The target is the ribosomal silencing factor RsfS from Actinomycetes.

Target sequence: MTAQRNSIESARIAARAADRIKADDIAAFDVSQPLPITDLMLVATGESERQVIAIADEIQKDLYLQDGGRQPLTVDGRSEGRWIVLDFGDIVVHVMHREAHDFYGLERLWGDCPRVDLQLPPSSARPDSVDERVAVESGAEGSDV

Starting binder sequence: MEESEEVRRLKEELREIWIETIREAVRLPNNAPNIRDEEVKEEVLSLLRRLLKFMREARERMR

Backbone model:
């Protein structure tokens, strides 16, 4: 019922690459339950076409170098840089220009799917990161099972 | 009975449909003169909604 562990690790590599290029709105959704051929949708946003291309290139580079030489099955939209898709099979990466991201609202298509913890360092995003108050007080010493 | 040859072939067909549909959906805003074109947006979302519905139905048939 959940994405494979190795797909999640690949997504974390990709997310770190996007973060290094200063992408915004980096998120991944576990789509493995409703979809038969893909585990994760990863999204990242750039503020210019040039940055969108750079984000996509860095993701591709890092999955090759750090994830066993992985190459995308297909790449679409790289020449234009408004919406680039890197399809790795188990992970589909969407790198979008800010205007396209905001106008199309693609996350609504899979927003009901569980989010994956990408383990990124806290962003410099404004107050929204305040809700990161994690209930770390789970008293894990008391096993009920 | 693990994954049959029949299921494997279905998945390959689904992947081809996925790739072709995503390519078309991505081309529309990338080639539009104006990124904020409402007709382009409607066409893209229509393509993606139909694709996702088709994929969900295919998933159900595999079970």
């Amino acid at each position: 019922m959940t994405a494979q562990r190795n797909s999640i690790e690949s997504a974390r590599i990709a997310a770190r690459a996007a973060d290094r290029i200063k992408a915004d709105d980096i998120a991944a959704f576990d789509v493995s339950q409703p979809l038969p051929i893909t585990d994760l949708m990863l999204v990242a946003t750039g503020e210019s076409e040039r940055q969108v291309i750079a984000i996509a290139d860095e993701i591709q580079k890092d999955l090759y170098l750090q994830d066993g030489g992985r190459q995308p099955l297909t790449v679409d939209g790289r020449s234009e840089g408004r919406w680039i898709v890197l399809d790795f099979g188990d992970i589909v990466v969407h790198v979008m220009h800010r205007e396209a991201h905001d106008f199309y609202g693609l996350e609504r298509l899979w927003g009901d799917c569980p989010r994956v913890d990408l383990q990124l360092p806290p962003s410099s995003a404004r107050p929204d990161s305040v809700d990161e108050r994690v209930a770390v007080e789970s008293g894990a010493e008391g096993s009920d099972v | 009975m693990e994954e049959s040859e029949e299921v494997r072939r279905l998945k390959e067909e689904l992947r081809e449909i996925w790739i072709e549909t995503i390519r078309e959906a991505v081309r529309l805003p990338n080639n539009a003169p104006n990124i904020r074109d409402e007709e382009v947006k409607e066409e893209v979302l229509s393509l993606l909604r139909r694709l996702l519905k088709f994929m969900r139905e295919a998933r159900e048939r595999m079970r």

All structures and effects on binding described here are computed predictions, not measurements.

## Trial 1: Both helices

The substitutions A25L, V40M, R49L and R59Y give a design that is far inferior to the starting binder by the score. No reliable binding pose emerges, so only the old contacts can be examined. Binder residues A25, V40 and R49 merely graze the target, whereas R59, on helix 2, hydrogen bonds to the backbone of target S32 and Q33 and rests against P34 and P36. Tyrosine may fit this loop poorly, but any of the four changes could be responsible.

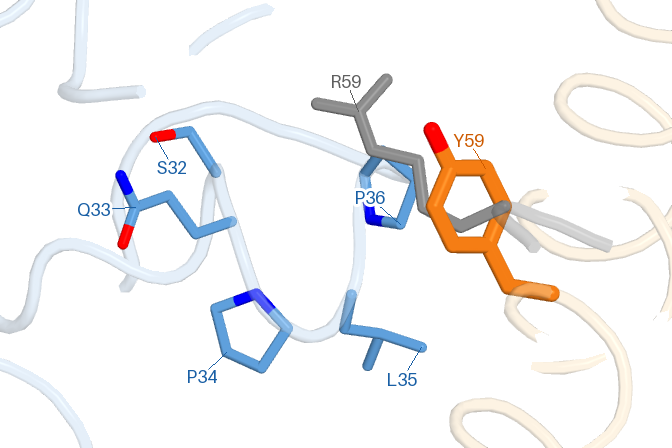
R59Y beside target residues S32 to P36, with the old side chain in gray, the new one in orange and the target's residues in blue. In every panel, a dashed line is a polar contact in that particular model; the discussion ignores those that don't recur across predictions.

## Trial 2: The start of helix 2

With V40N and L45M, the design is superior by the score and becomes the parent. Position 40 only brushes target Y104 before and after. Binder L45 lies at the fringe of target Y104, L106 and L109, while M45 settles against L109, plausibly because its long, flexible side chain reaches this hydrophobic surface more easily. Elsewhere, binder R15 gains a salt bridge to target D87, and binder K11 and L14 lose their packing against target I37. The gain cannot be assigned to either substitution alone.

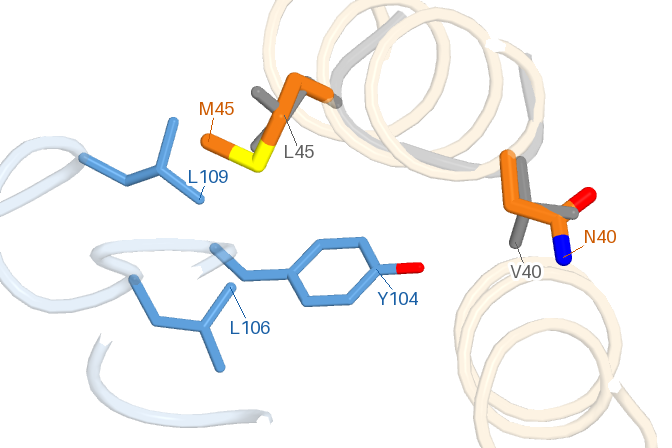
L45M and V40N with target Y104, L106 and L109.

## Trial 3: Positions 18 and 36

Combining W18H and R36Y leaves the design far inferior by the score. Binder W18, on helix 1, lies against target I37 and M41, but the smaller, more polar histidine keeps only I37. In the binder's loop, Y36 retains the arginine's contact with target F103 and adds E99. Poorer coverage of the hydrophobic patch at position 18 is the likelier cause.

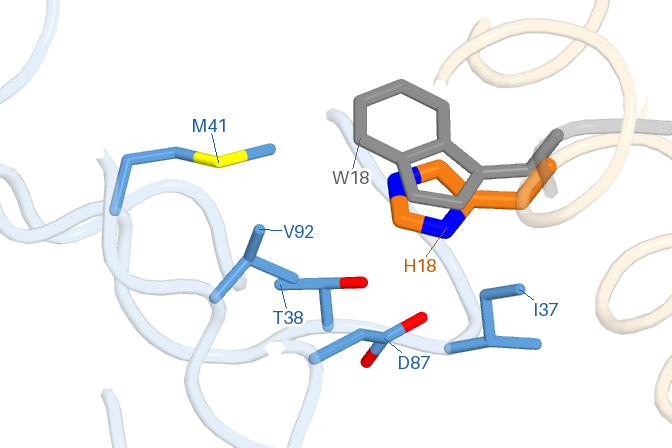
W18H with target I37, T38, M41, D87 and V92.

## Trial 4: Three basic residues and an isoleucine

By the score, the variant carrying R15M, I19T, K41M and R59K is far inferior, and it has no dependable pose. In the parent, binder R15 bonds to target D87 and the I37 backbone, I19 contacts target T74, and K41 bonds to the backbone of target F103. Methionine side chains cannot donate these hydrogen bonds, and K59 offers fewer donors than arginine to the target's S32 to P36 loop. The losses may add up.

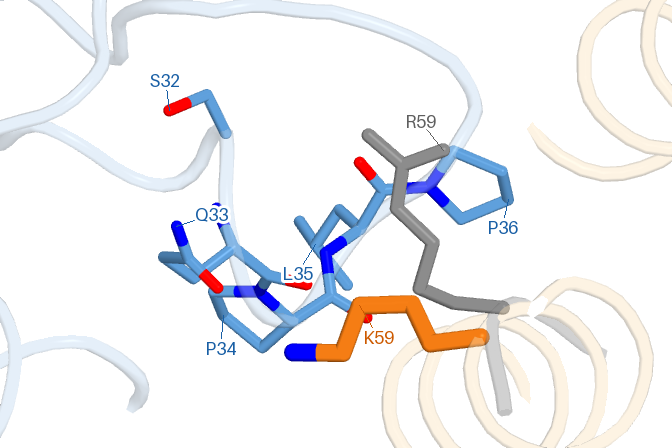
R59K with target S32 to P36, the variant laid onto the parent's pose.

## Trial 5: Positions 14 and 41

The pair L14H and K41M is far inferior by the score. Binder L14 packs against target P36, whereas H14 only skims target I37. Binder M41 still lies on target F103 and Y104 but lacks the lysine's hydrogen bond. Helix 1 also loses two contacts, I19 with target T74 and V26 with target D76. Both the polar ring at 14 and the missing donor at 41 could contribute.

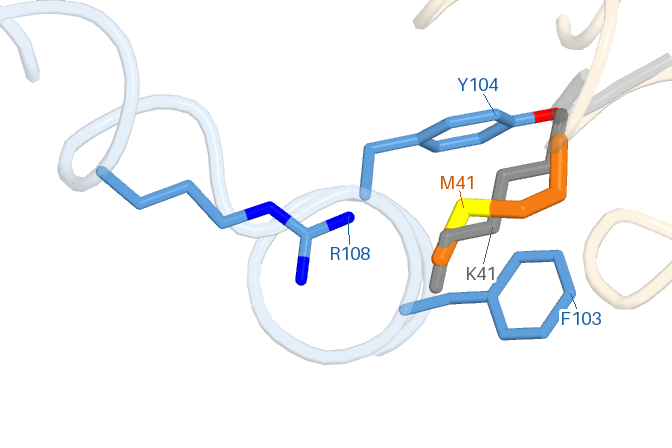
K41M with target F103, Y104 and R108.

## Trial 6: Around the loop and the C terminus

P29V, N34M, K41Y and R63Q together make a design superior by the score, and it is the new parent. Binder V29, near the end of helix 1, keeps the proline's backbone hydrogen bond to target R82 and its packing on W83 and Y104. Binder M34 just reaches target R82, and position 63 remains away from the interface.

The clearest change is at binder position 41. Tyrosine gives up the bond to the target F103 backbone, lies against F103 and Y104, and hydrogen bonds to R108. A ring with a polar tip suits an aromatic patch bordered by arginine, although its contribution is not isolated. Binder N40 also gains a hydrogen bond to target Y104, while binder V44 loses contact with target W83.

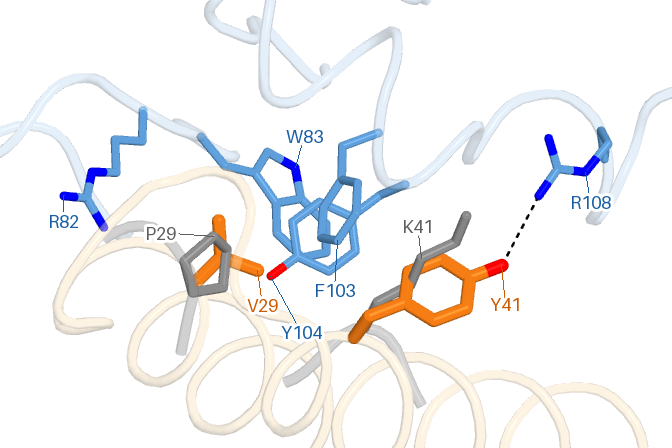
P29V and K41Y with target R82, W83, F103, Y104 and R108.

## Trial 7: Helix 1 and the loop

Introducing L14W, R15T, A25V and D37Q yields a far inferior design by the score, with no trustworthy pose. In the parent, binder R15 forms a salt bridge with target D87 and bonds to the backbone of I37 and G89, a network that the short, neutral threonine is unlikely to preserve. Larger side chains at binder positions 14 and 25 might also crowd target P36 and W83, respectively. Binder D37 has only a marginal contact to lose.

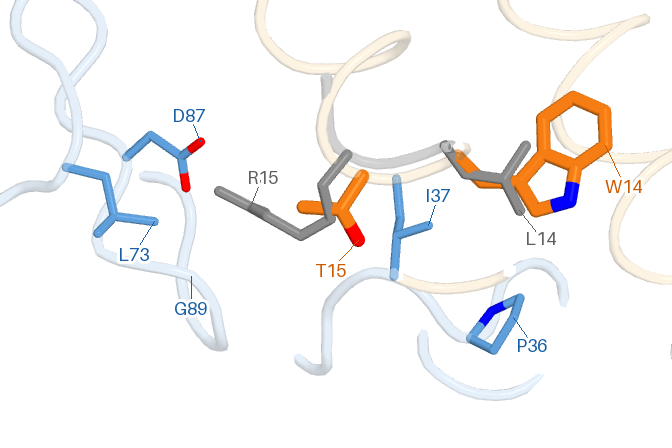
R15T and L14W with target P36, I37, L73, D87 and G89.

## Trial 8: The loop and helix 2

M34D, I35P, Y41K and R59M leave the score essentially unchanged, and the parent is kept. Binder D34 makes no lasting contact, and P35 gives up the isoleucine's packing on target R82, H97, E99 and A100. Binder K41 restores the bond to the target F103 backbone in place of the one to R108. Binder M59 loses the arginine's hydrogen bonds but lies along target Q33 to P36, so packing may compensate here. Binder V29 and N30 each lose a hydrogen bond to target R82 without an evident net cost.

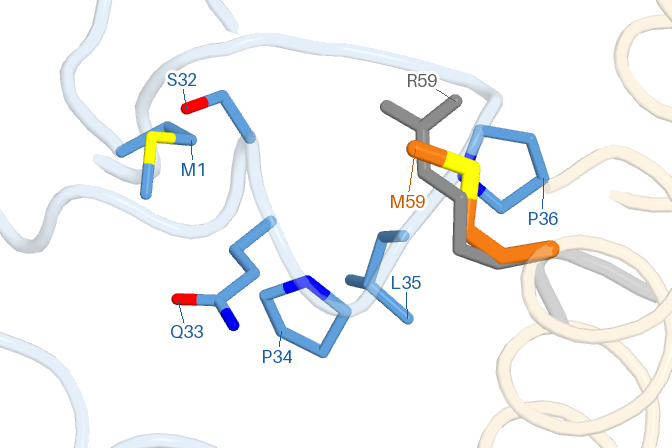
R59M with target M1 and S32 to P36.

## Trial 9: Two loop valines

A design with A32V and P33V is level with the parent by the score and is not adopted. Binder V32 keeps the backbone hydrogen bond to target R82, and V33 adds another. Since these use the main chain, they need no polar side chain. Binder I35 loses contact with target H97, and binder Y41 loses its bond to target R108, perhaps offsetting the gain.

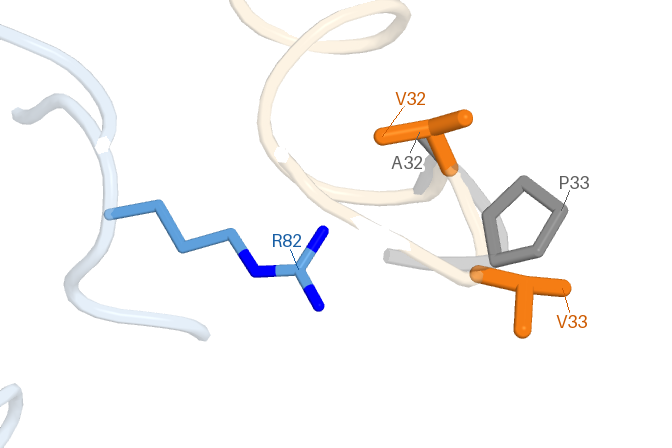
A32V and P33V with target R82.

## Trial 10: Positions 11, 23, 32 and 48

The score places K11A, R23Y, A32I and L48M, made together, far below the parent. Binder R23 forms a salt bridge with target D76, which the uncharged Y23 hardly reaches. Binder I32 loses the backbone bond to target R82, as does the nearby V29. Binder A11 gains packing on target P36, and M48 adds target L106 to its contact with L109, but these gains appear too small to make up for the lost polar contacts.

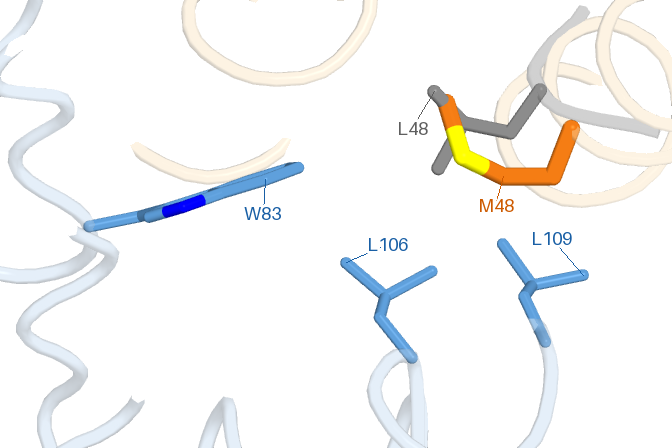
L48M with target W83, L106 and L109.

## Trial 11: In and beside the loop

With L28K, N31L, I35P and R36Y, the design is neither superior nor inferior by the score, so the parent stands. Binder position 28 stays clear of the target, and L31 comes to rest on target E80. Binder P35 loses all the isoleucine's contacts, but Y36 spreads over target A100, F103 and Y104, and M34 now packs on target R82 and E99. Neighboring loop residues seem able to take over from I35. Tolerance of R36Y here also points toward W18H as the problem in trial 3.

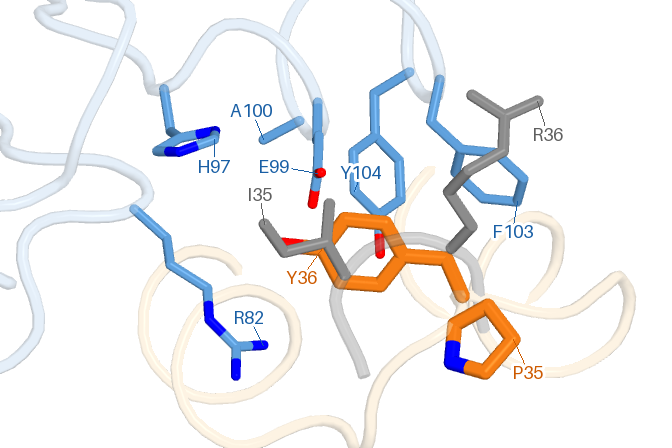
R36Y and I35P with target R82, H97, E99, A100, F103 and Y104.

## Trial 12: Positions 30, 32, 36 and 44

N30L, A32Q, R36I and V44H produce a design far inferior by the score, and its pose is uncertain. The side chain of binder N30 hydrogen bonds to the backbone of target R82 and W83, which leucine cannot do. Histidine at binder position 44 also puts a larger, polar group where valine meets target Y104. Either could be costly, and the two loop changes cannot be excluded.

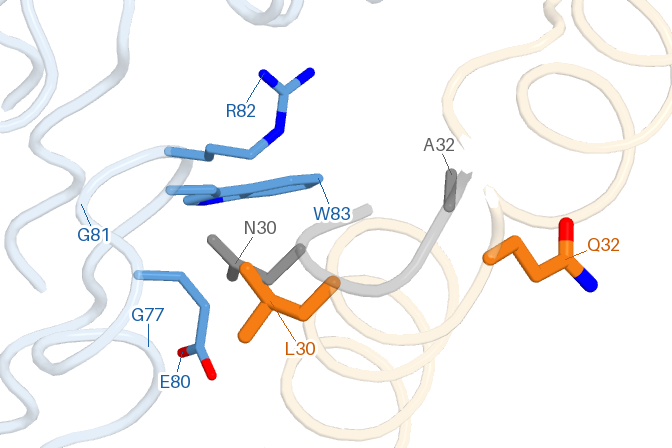
N30L and A32Q with target G77, E80, G81, R82 and W83.

## Trial 13: Mainly helix 2

The combination N31Q, N40F, Y41R and L52S is inferior by the score. Binder F40 loses the hydrogen bond to target Y104. Binder R41 keeps its packing on target F103 and Y104 but brings a positive charge close to R108, where repulsion is likely. The small, polar S52 gives up the leucine's packing on target L35 and L109. Binder Q31 loses only marginal contacts, though the backbone bonds from binder V29 and A32 to target R82 also disappear.

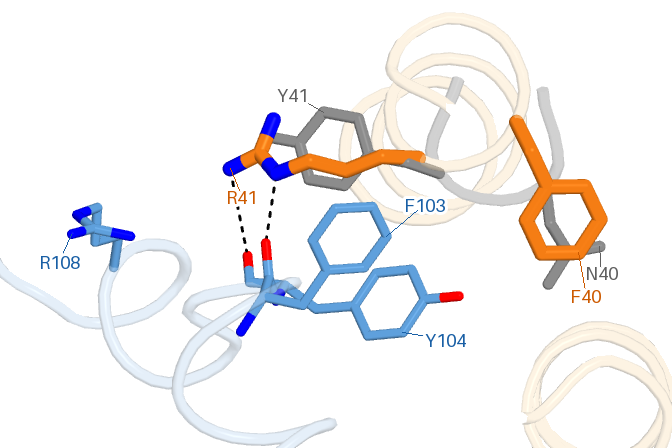
Y41R and N40F with target F103, Y104 and R108.

## Trial 14: Positions 29 and 32

V29A with A32T is inferior to the parent by the score. Binder A29 still contacts target W83 and Y104, but both substituted positions lose their backbone bonds to target R82. Binder N30 also loses its bonds to the backbone of target R82 and W83. Since valine is tolerated at 32, the similar size of threonine is an unlikely explanation. A shift of this turn that undoes several bonds at once is more plausible.

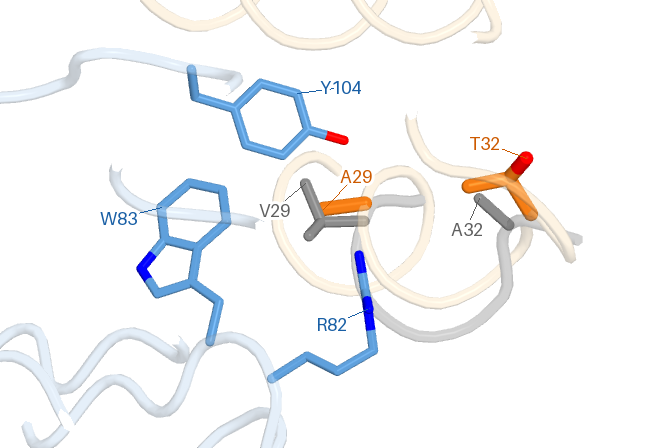
V29A and A32T with target R82, W83 and Y104.

## Trial 15: Positions 27 and 36

The score is about the same after R27N and R36Y, and neither is carried forward. Binder position 27 has no stable target contact in either form. Binder Y36 keeps target F103 and adds E99, while the contacts of binder I35 with target H97 and binder Y41 with target R108 are lost. As in trials 8 and 9, the R108 bond appears dispensable.

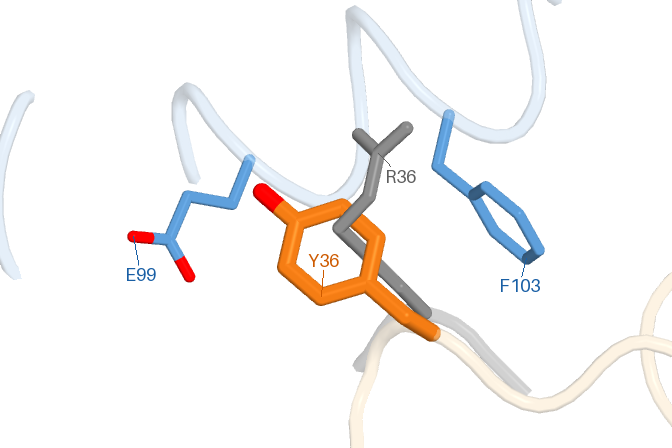
R36Y with target E99 and F103.

## Trial 16: Positions 18, 30, 31 and 41

Far inferior by the score is the variant with W18L, N30S, N31H and Y41L, for which no convincing pose is found. Binder L18 offers less surface than tryptophan for target I37 and M41, and S30 may be too short to reach the backbone of target R82 and W83. Binder L41 has neither a ring nor a hydrogen bond donor in its side chain. Binder N31 has little contact to lose, but the four effects cannot be separated.

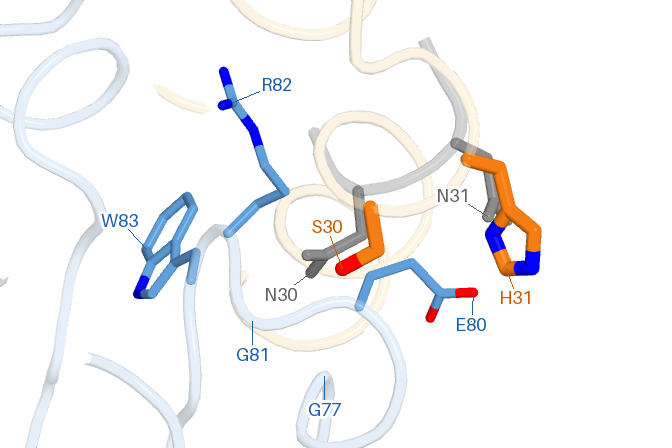
N30S and N31H with target G77, E80, G81, R82 and W83.

## The design and its interface

The best design is the one from trial 6. It carries P29V, N34M, V40N, K41Y, L45M and R63Q, is superior to the starting binder by the score, and has a confidently predicted interface.

Final binder sequence: MEESEEVRRLKEELREIWIETIREAVRLVNNAPMIRDEENYEEVMSLLRRLLKFMREARERMQ

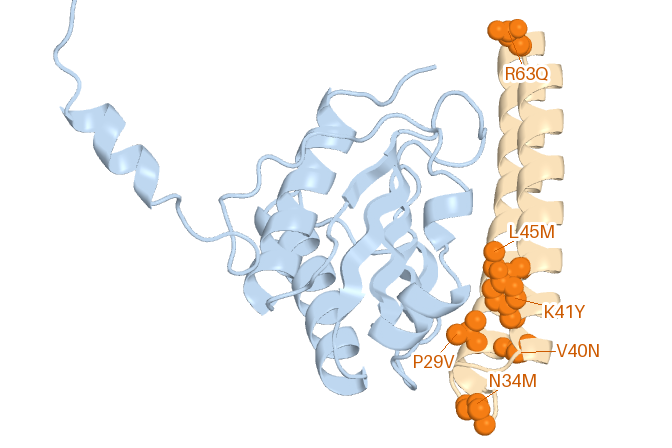
The whole final complex, with the target in pale blue, the binder in pale orange and the side chains that differ from the start as orange spheres.

Because every trial changes several residues, the preferences of individual positions are inferences. On binder helix 1, the predictions favor a large hydrophobic ring at 18 against target I37 and M41, leucine at 14 against target P36, and arginines at 15 and 23 opposite target D87 and D76. At the turn, they favor N30 bonded to the target backbone at R82 and W83, with alanine or valine at 32.

On binder helix 2, the predictions favor tyrosine or lysine at 41, each able to pack on target F103 and Y104 while forming a hydrogen bond. Asparagine suits 40, and hydrophobic side chains at 45, 48 and 52 cover target L109. Arginine at 59 fits the target's S32 to P36 loop, with methionine a possible alternative. Binder positions 27, 28 and 33 to 36 appear more permissive.

The predictions argue against shrinking W18, neutralizing R15 or R23, replacing N30 and putting polar side chains at binder positions 14, 44 or 52. At binder position 41, they disfavor methionine and leucine, which only pack, and arginine, which brings its charge too close to target R108.